# Reading the αCTD site: how a nanobody's CDR1 and CDR3 meet a helical target

The target is a bacterial RNA polymerase alpha subunit C-terminal domain-containing protein, and the binder is a nanobody whose CDRs are its variable loops. Residues are numbered sequentially along each chain as shown.

Target sequence: MNSAKEHILSGSSFKTVISPGIRKALVEFWGSEKIVEQPEILADLGPDSISRINRIGRKSLQQIALALDSFGYIDSSHLWLLKRNNGKN

Starting nanobody: QVQLVESGGGLVQVGGSLRLSCVVSGSYFEFFSVGWYRQAPGKRREMVADITANGITNYAGSVKGRFTISRDNAKKTSYLQMNNVKPEDTGVYYCRLDARRDYWGQGTQVTVSS

Folding the sequences together gives this model.
């Protein structure tokens, strides 16, 4: 994945960088293009919520995390993938 | 910025009913699960009910059959209908979005009187 600076210079967006299969799976699951047009939503949902999609396996989730990282929506793809939503208490 | 505001709390008699609302500002609501929690003085905050983005509900055993959680995505609002309330339902009720960041409301007091 290219850096955020390279994406800006090339005109790339998160939506266009992820594979068509991943994009389609995300949009179909949530019923909204916003999920790929505003990737901060995916970053905040976290890997647990996204992995509930049958077509989103470990490799797809890693590609999502790398894309989020490369556009600056998360600080580290590795840490994002490991950290769970744990605000119950 | 996302903000959650609970309302509808107050004094209610044992066996009575009360409906709580949680209004969420921002564009995030429809993608996230919403949870309702409560905390009585001197006790730990506990889950009461939650509802997923697609409407699947889950309840704590102590409220199952008496409380109903719902959501209206157009109004960016979750509701907690409390029926047949008991003294142990007294506490501050909070709503939360299930997310990486902590999105909690300020809480609304429910007091069950005999």
């Amino acid at each position: 994945m290219n850096s955020a600076k390279e994406h800006i210079l090339s005109g790339s967006s998160f939506k266009t960088v992820i594979s068509p299969g991943i994009r389609k799976a995300l949009v179909e699951f949530w019923g909204s293009e916003k999920i790929v047009e505003q990737p901060e939503i995916l970053a905040d949902l976290g890997p647990d919520s996204i992995s509930r999609i049958n077509r989103i396996g470990r490799k797809s989730l890693q590609q999502i995390a790398l894309a989020l990282d490369s556009f600056g929506y998360i600080d580290s793809s590795h840490l994002w993938l490991l950290k769970r939503n744990n605000g119950k208490n | 910025q996302v903000q959650l505001v609970e309302s509808g709390g107050g004094l209610v008699q044992v066996g009575g009913s009360l409906r709580l609302s949680c209004v969420v500002s921002g564009s995030y609501f429809e993608f996230f699960s919403v949870g309702w929690y409560r905390q009585a003085p001197g006790k730990r905050r506990e889950m009461v009910a939650d509802i997923t983005a697609n409407g699947i509900t889950n309840y704590a055993g102590s409220v199952k059959g008496r409380f109903t959680i719902s959501r209206d995505n157009a109004k960016k609002t979750s509701y907690l209908q409390m029926n047949n309330v008991k003294p142990e339902d007294t506490g501050v009720y909070y709503c939360r979005l299930d997310a990486r960041r902590d999105y909690w409301g300020q809480g609304t007091q429910v007091t069950v009187s005999s």

Every structure and every effect on binding described here is computed by a structure prediction model, a reasonable guess at best; nothing has been measured.

## The site

In the starting model, two of the nanobody's loops do the work. CDR1 lies against a largely greasy patch of the target: F31 sits among W30, S32, K34, I35 and I41, its backbone also hydrogen-bonding to W30. Beside it, Y28 rests against I41, E30 forms a salt bridge with K34, and F32 touches I41, D44 and L45.

CDR3 covers the acidic D44 and a nearby loop rich in positive charge. R100 reaches D44, G46, W80 and K83, R101 pairs with D44, Y103 hydrogen-bonds to D44, and D98 forms a salt bridge with K88. Each variant below is compared with the best design so far, the parent, which at first is this starting design.

## CDR1 aromatics and the arginine of CDR3

The first variant is F32->M, in CDR1. It is a poorer predicted binder than the parent, which stays in place. The phenylalanine lies against the target's I41, D44 and L45; the methionine keeps only marginal contact with D44 and L45. In CDR3, R100 also loses its packing on D44, and R101 a backbone hydrogen bond to it. A likely reason is that methionine lacks the flat aromatic face this spot uses.

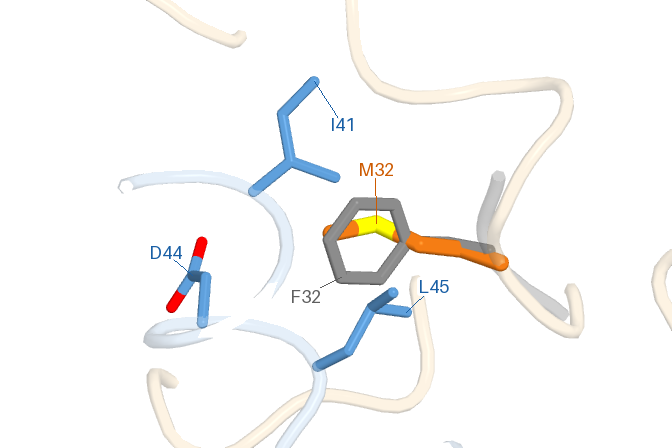
F32->M in close-up, with the old side chain in gray, the new one in orange and the target's I41, D44 and L45 in blue. Only one of the repeated predictions is pictured each time, with dashes for its possible hydrogen bonds; a bond that most other predictions lack is treated as absent in the text.

The next variant pairs F32->L with R100->S. Together they are expected to hurt badly, and the parent is kept. F32 covers I41, D44 and L45, while R100 spans D44, G46, W80 and K83, with hydrogen bonds to D44 and to the backbones of W80 and K83. The model finds no trustworthy placement for the variant, so there are no new contacts to compare, and the two substitutions cannot be judged separately.

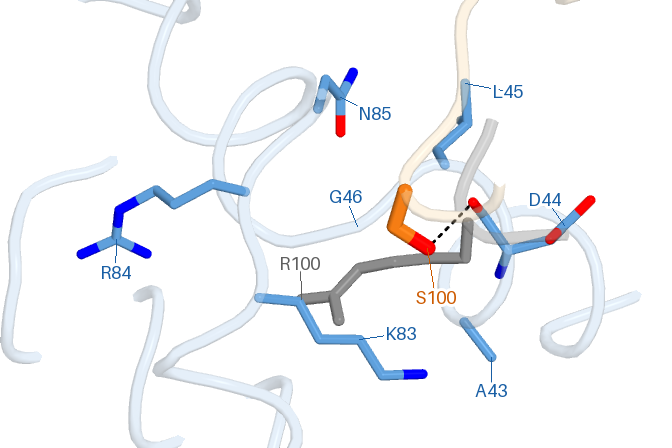
R100->S in close-up, with target residues including D44, G46, K83 and N85.

F31->M changes the central CDR1 aromatic. The modelled interaction gets weaker, so F31 remains. Methionine keeps the backbone hydrogen bond to the target's W30 and still touches W30, K34 and I41, but the contacts with S32 and I35 disappear. The probable cause is a poorer fill of this greasy patch by a side chain that is not aromatic.

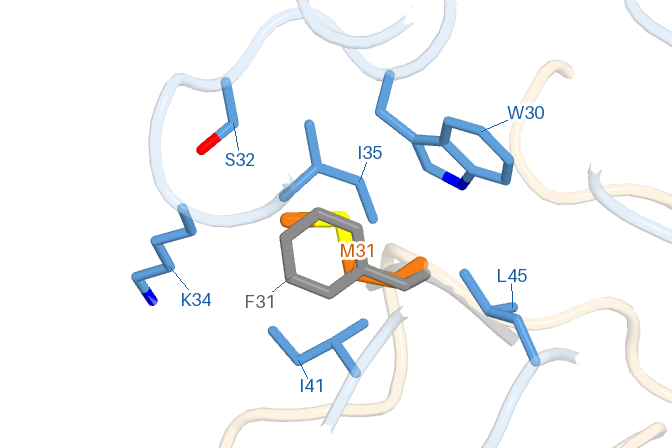
F31->M in close-up, with the target's W30, S32, K34, I35, I41 and L45.

## The CDR1 charge and the end of CDR3

Here E30->L in CDR1 is combined with Y103->W in CDR3. Predicted affinity falls sharply and the parent stands. E30 had formed a salt bridge with the target's K34, and Y103 had both hydrogen-bonded to D44 and packed against it. Leucine cannot pair with a lysine's charge, which may be part of the trouble. But the variant has no reliable modelled pose, and nothing here separates one substitution from the other.

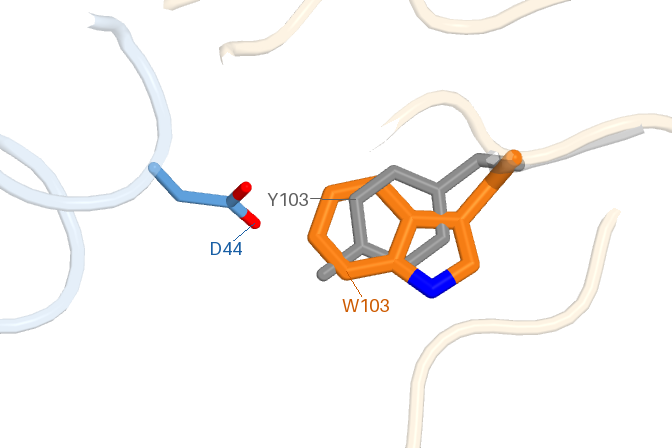
Y103->W in close-up, with the variant laid onto the parent's pose and the target's D44 shown.

F32->V returns to the CDR1 aromatic, and is predicted to be very harmful; the parent does not change. Valine touches only the target's L45, giving up I41 and D44. Around it, Y28 gains L45 and R100 gains a backbone hydrogen bond to N85, but R100 loses its packing on D44 and its side chain's hydrogen bonds to the backbones of W80 and K83. Valine is small and not aromatic, so it probably leaves this contact underfilled.

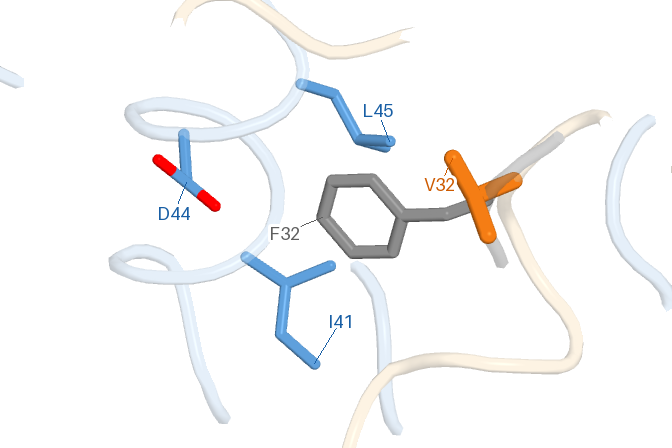
F32->V in close-up, with the target's I41, D44 and L45.

At the end of CDR3, D102->E is made together with Y103->D. The pair makes a far poorer predicted binder, and is not carried forward. Residue 102 has no lasting contact with the target before or after. Y103, which had bonded to and packed against D44, becomes an aspartate that touches nothing. The salt bridge from D98 to K88 and two of R100's hydrogen bonds also go. Repulsion between a new acid and the target's acidic D44 is a plausible contributor, though the double change leaves the blame unassigned.

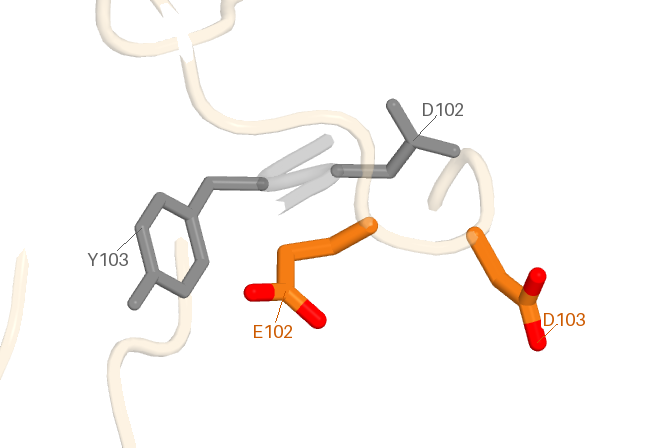
Y103->D and D102->E in close-up, with the parent binder laid onto the new pose and no target residue close enough to be drawn.

## Position 100, beside D44 and K83

R100->Y puts an aromatic ring in the middle of CDR3. It is expected to hurt, and R100 stays. The tyrosine still lies against the target's D44, G46, W80 and K83 and keeps the hydrogen bond between its backbone and that of D44. Missing are a further backbone bond to D44, the arginine's side-chain bonds to the backbones of W80 and K83, and R101's backbone bond to D44. Tyrosine seems to replace the arginine's packing but not its hydrogen bonding.

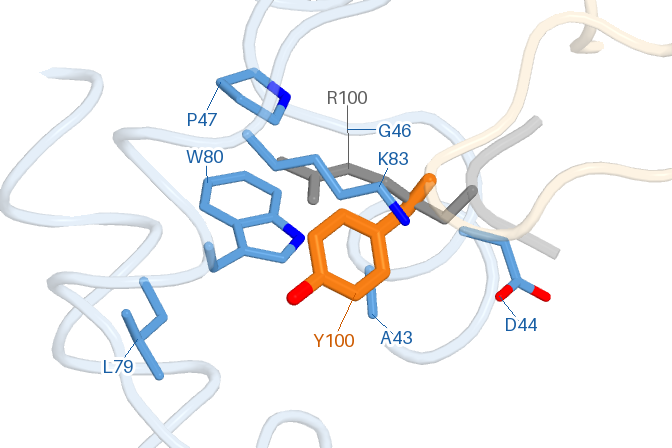
R100->Y in close-up, with target residues including D44, G46, W80 and K83.

R100->A cuts the same side chain back to a methyl group. This is a better predicted binder, and it becomes the new parent. On paper it loses a good deal: packing on the target's D44, G46 and W80, the side-chain hydrogen bonds, D98's salt bridge with K88 and R101's backbone bond to D44. A100 keeps the backbone pairing with D44 and some contact with K83, and gains a backbone hydrogen bond to N85. The contact list alone would not forecast a gain; one possible reason is that a bulky positive charge no longer has to sit beside K83.

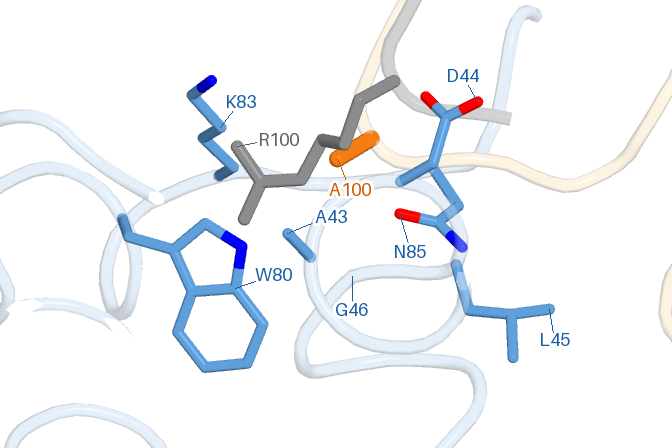
R100->A in close-up, with target residues including D44, L45, G46, W80, K83 and N85.

## The start of CDR1 and the middle of CDR3

S27->L lies at the edge of CDR1. The modelled interaction gets stronger, and L27 joins A100 in the parent. Neither serine nor leucine makes a lasting contact with the target. The visible change is next door, where Y28 now packs against the target's K34 and Q38 and hydrogen-bonds to Q38. The benefit therefore looks indirect, perhaps through a small shift in CDR1.

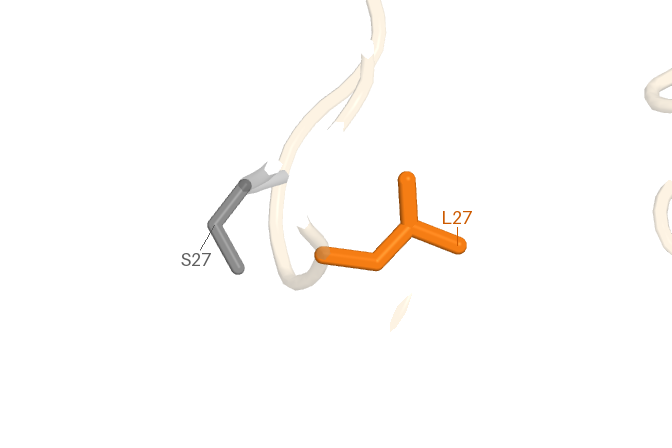
S27->L in close-up, with no target residue close enough to be drawn.

A99->I enlarges a small CDR3 residue. Predicted affinity drops a long way, so A99 is retained. The alanine only grazes the target's D44, L45, N85 and N86; the isoleucine packs more firmly on D44. In exchange, the neighbouring A100 loses its backbone hydrogen bond with L45. R101 also moves away from K83, which should relieve some repulsion but evidently does not compensate. The extra bulk probably fits poorly in this close-packed stretch.

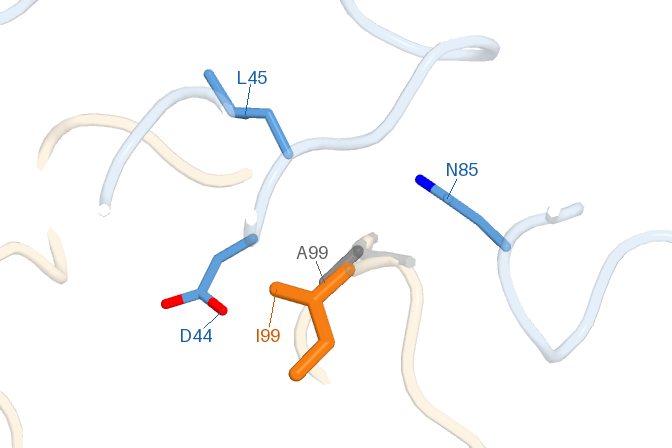
A99->I in close-up, with the target's D44, L45 and N85.

A100->N tests a polar side chain at the position just trimmed. It is a poorer predicted binder, and A100 stays. Asparagine touches more of the target, adding D44 and G46 to K83, yet position 100 loses its backbone hydrogen bonds to L45 and N85, and D98 loses its packing on N85. R101 again moves clear of K83. The larger, polar side chain seems to gain surface at the cost of the backbone's own bonding.

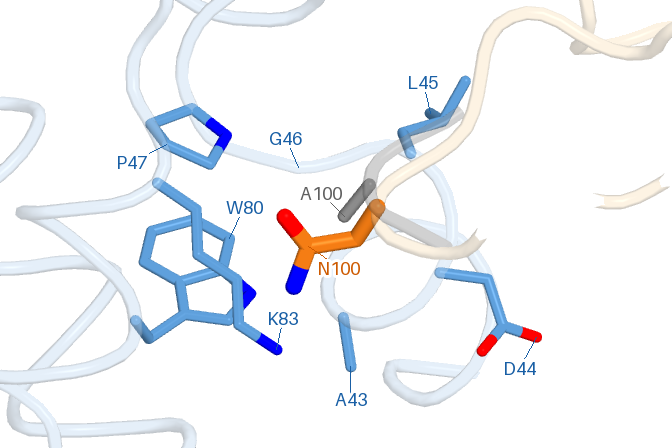
A100->N in close-up, with target residues including D44, L45, G46, W80 and K83.

## F31 in the greasy patch

F31->R puts a positive charge where the central CDR1 aromatic was. It is predicted to be severely harmful and is dropped. The phenylalanine lies among the target's W30, S32, K34, I35 and I41; for the arginine the model offers no dependable pose, so its contacts cannot be read. A charged side chain is a poor match for a mostly nonpolar patch, and K34 is positive too.

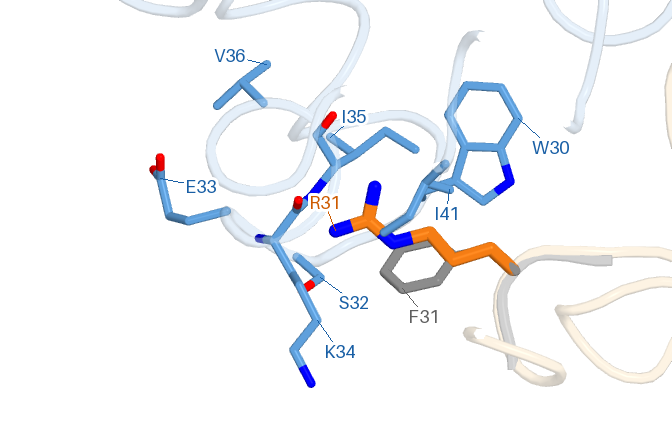
F31->R in close-up, with the variant laid onto the parent's pose and target residues including W30, S32, K34, I35 and I41.

F31->Y is now combined with Y103->S at the end of CDR3. The double variant is expected to bind much less well, and the parent holds. Y31 keeps the backbone bond to the target's W30 and gains a hydrogen bond to S32, but no longer touches K34, and E30's salt bridge with K34 is gone. Y103, which in this parent only brushes D44, gives way to a serine that does not reach the target. Y28 and D98 also lose contacts, with E40 and N85. Which substitution matters more is not clear from this pair.

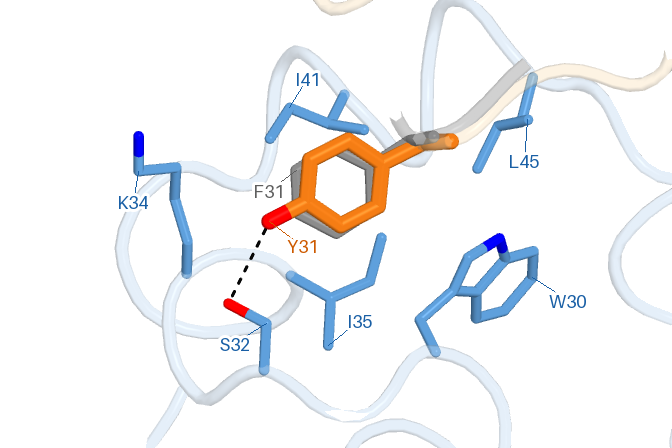
F31->Y in close-up, from the variant that also carries Y103->S, with the target's W30, S32, K34, I35, I41 and L45.

F31->Y alone, on the same parent, gives a partial answer. The modelled interaction weakens, but less severely than in the double variant, so losing Y103 appears to add to the harm. F31 stays. The tyrosine keeps every contact of the phenylalanine and adds a hydrogen bond to the target's S32, yet E30 loses its salt bridge with K34 and A100 its backbone bond to N85. The added polar group may disturb the neighbouring charge pair more than its new bond repays.

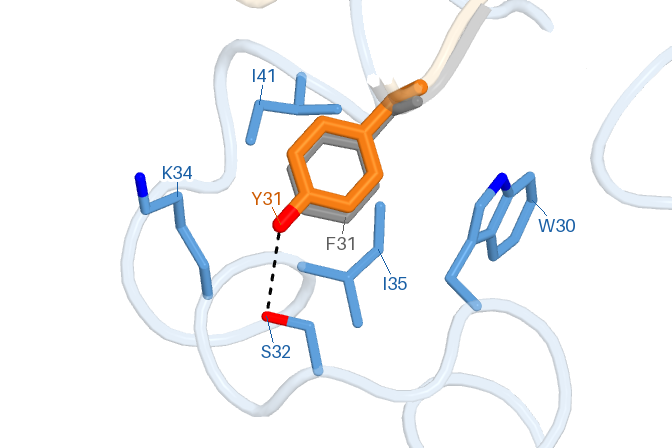
F31->Y as a single substitution in close-up, with the target's W30, S32, K34, I35 and I41.

## Two loops around D44

This variant joins F32->Y in CDR1 to A100->G in CDR3. The pair is predicted to be helpful, and both substitutions enter the parent. Y32 keeps the phenylalanine's packing on the target's D44 and L45 and adds a hydrogen bond to D44. G100 gives up contact with K83 but keeps its backbone bonds to D44, L45 and N85. Y103 packs on D44 again, R101 no longer crowds K83, and Y28 loses E40. An aromatic ring with a polar group suits a spot that is part greasy and part acidic, but the gain belongs to the pair and cannot be divided.

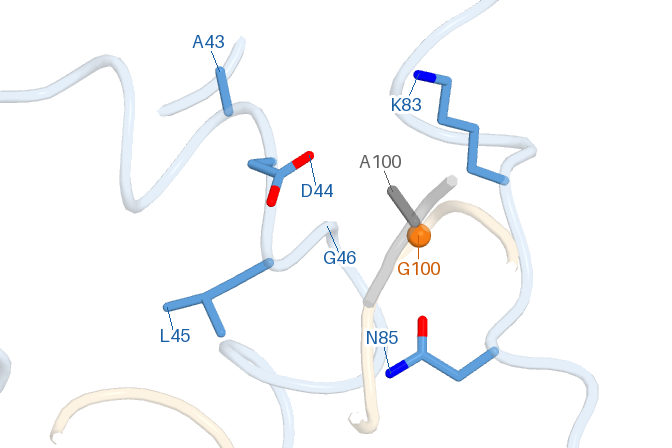
A100->G in close-up, with target residues including D44, L45, G46, K83 and N85.

## CDR2 and the rim of CDR3

N54->R is in CDR2. It is predicted to be harmless, leaving affinity about where it was, and is not carried forward. The asparagine side chain hydrogen-bonds to the backbone of the target's F29; the arginine does the same with F29 and E28, and also packs on W30. These extra contacts bring no predicted gain, and the model does not show why.

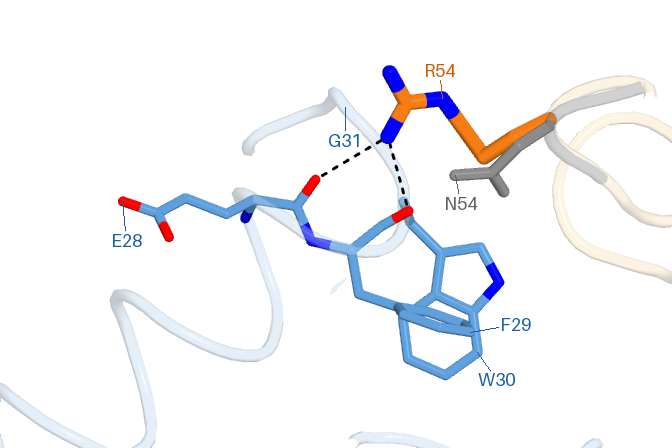
N54->R in close-up, with the target's E28, F29, W30 and G31.

F31->Y appears once more, this time with D98->S in CDR3. Predicted affinity falls steeply, and the parent remains. Y31 again gains the bond to the target's S32 while E30 loses K34. D98 had formed a salt bridge with R52 as well as bonding to and packing on N85; S98 keeps none of this and makes only a backbone hydrogen bond to S49. A neutral serine cannot replace an acid facing an arginine, which probably contributes, though D98->S is not tested alone.

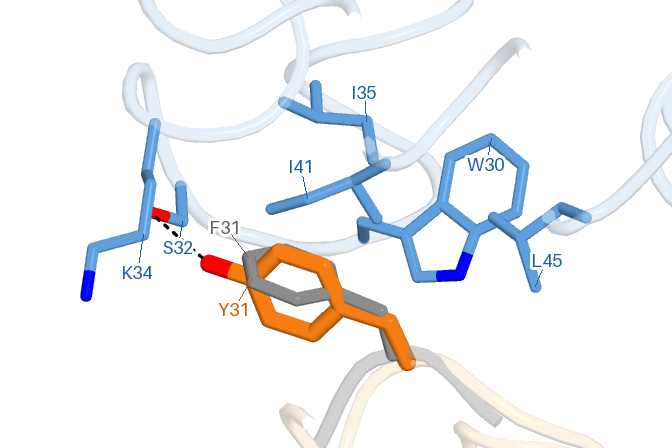
F31->Y in close-up, from the variant that also carries D98->S, with the target's W30, S32, K34, I35, I41 and L45.

A99->R places a long, charged side chain at the small CDR3 position. It is a much poorer predicted binder, and A99 stays. Alanine makes only light contact here; arginine ends up near the target's R52, positive against positive. D98 loses its hydrogen bond and packing with N85, and G100 its backbone bond to the same residue. Repulsion and bulk both plausibly count against it.

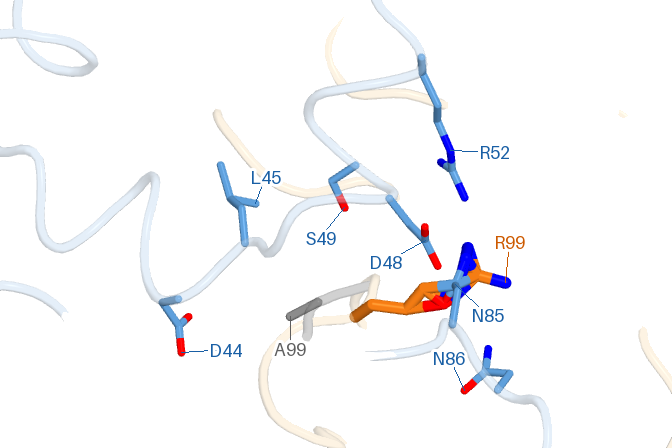
A99->R in close-up, with target residues including D44, L45, S49, R52, N85 and N86.

D102->V removes an acid near the end of CDR3. It is expected to hurt a great deal, and the parent is unchanged. D102 had only skimmed the target's N86, and the valine touches nothing. The one clear loss is distant, E30's salt bridge with K34 in CDR1. These contacts do not account for so large a drop.

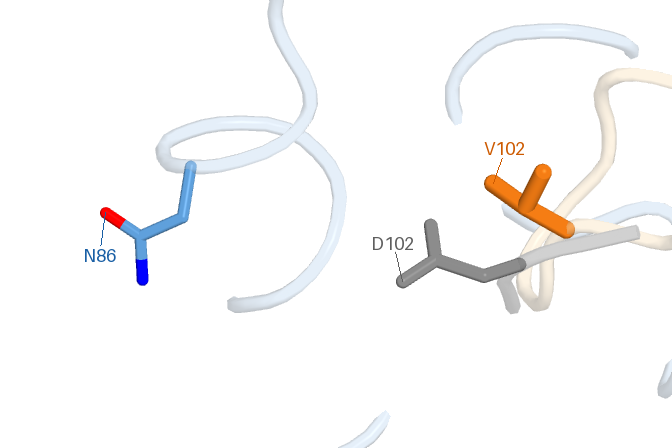
D102->V in close-up, with the target's N86.

## The design that stands

The overall best is the parent formed when F32->Y and A100->G came together. It differs from the start by S27->L, F32->Y and R100->G, and is predicted to bind far better than the starting nanobody, with a confidently modelled interface.

Final nanobody: QVQLVESGGGLVQVGGSLRLSCVVSGLYFEFYSVGWYRQAPGKRREMVADITANGITNYAGSVKGRFTISRDNAKKTSYLQMNNVKPEDTGVYYCRLDAGRDYWGQGTQVTVSS

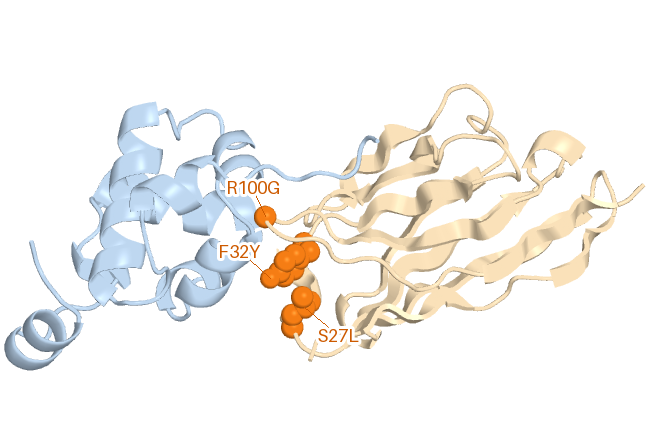
The whole final complex, with the target in pale blue, the binder in pale orange and the side chains that differ from the start as orange spheres.

## What this target wants from a binder

The predictions favor a CDR1 that presents aromatic rings to the target's first helical patch. Position 31 carries the centre of it and is best left as phenylalanine: methionine, arginine and tyrosine all score as losses, even though tyrosine gains a hydrogen bond. Position 32, facing D44 and L45, also favors an aromatic. Methionine and valine weaken the prediction, while tyrosine, which can bond to D44, appears in the best design, with its share of the credit uncertain because glycine arrived at position 100 alongside it.

An acid at position 30 pairs with the target's K34, and that salt bridge is missing from several weaker variants. Its only direct replacement came with a second change, so its importance is likely rather than shown. At position 27, leucine is favored over serine without touching the target.

In CDR3, small is the theme. Position 99 favors alanine over isoleucine or arginine. Position 100 favors alanine over arginine, tyrosine or asparagine, and glycine is at least compatible with the best result; what seems to matter is the backbone bonding to D44, L45 and N85. An acid at position 98 suits the positive R52, and a tyrosine at 103 suits D44, though the evidence for both comes from paired changes. D102 is best kept, for reasons the contacts do not reveal. Position 54 in CDR2 looks tolerant.

The things to avoid are positive charge beside the target's K34, R52 or K83, bulk in the middle of CDR3, and the assumption that more contacts mean better binding: R100->A loses many and is predicted to improve, while A100->N touches more of the target and is predicted to be worse.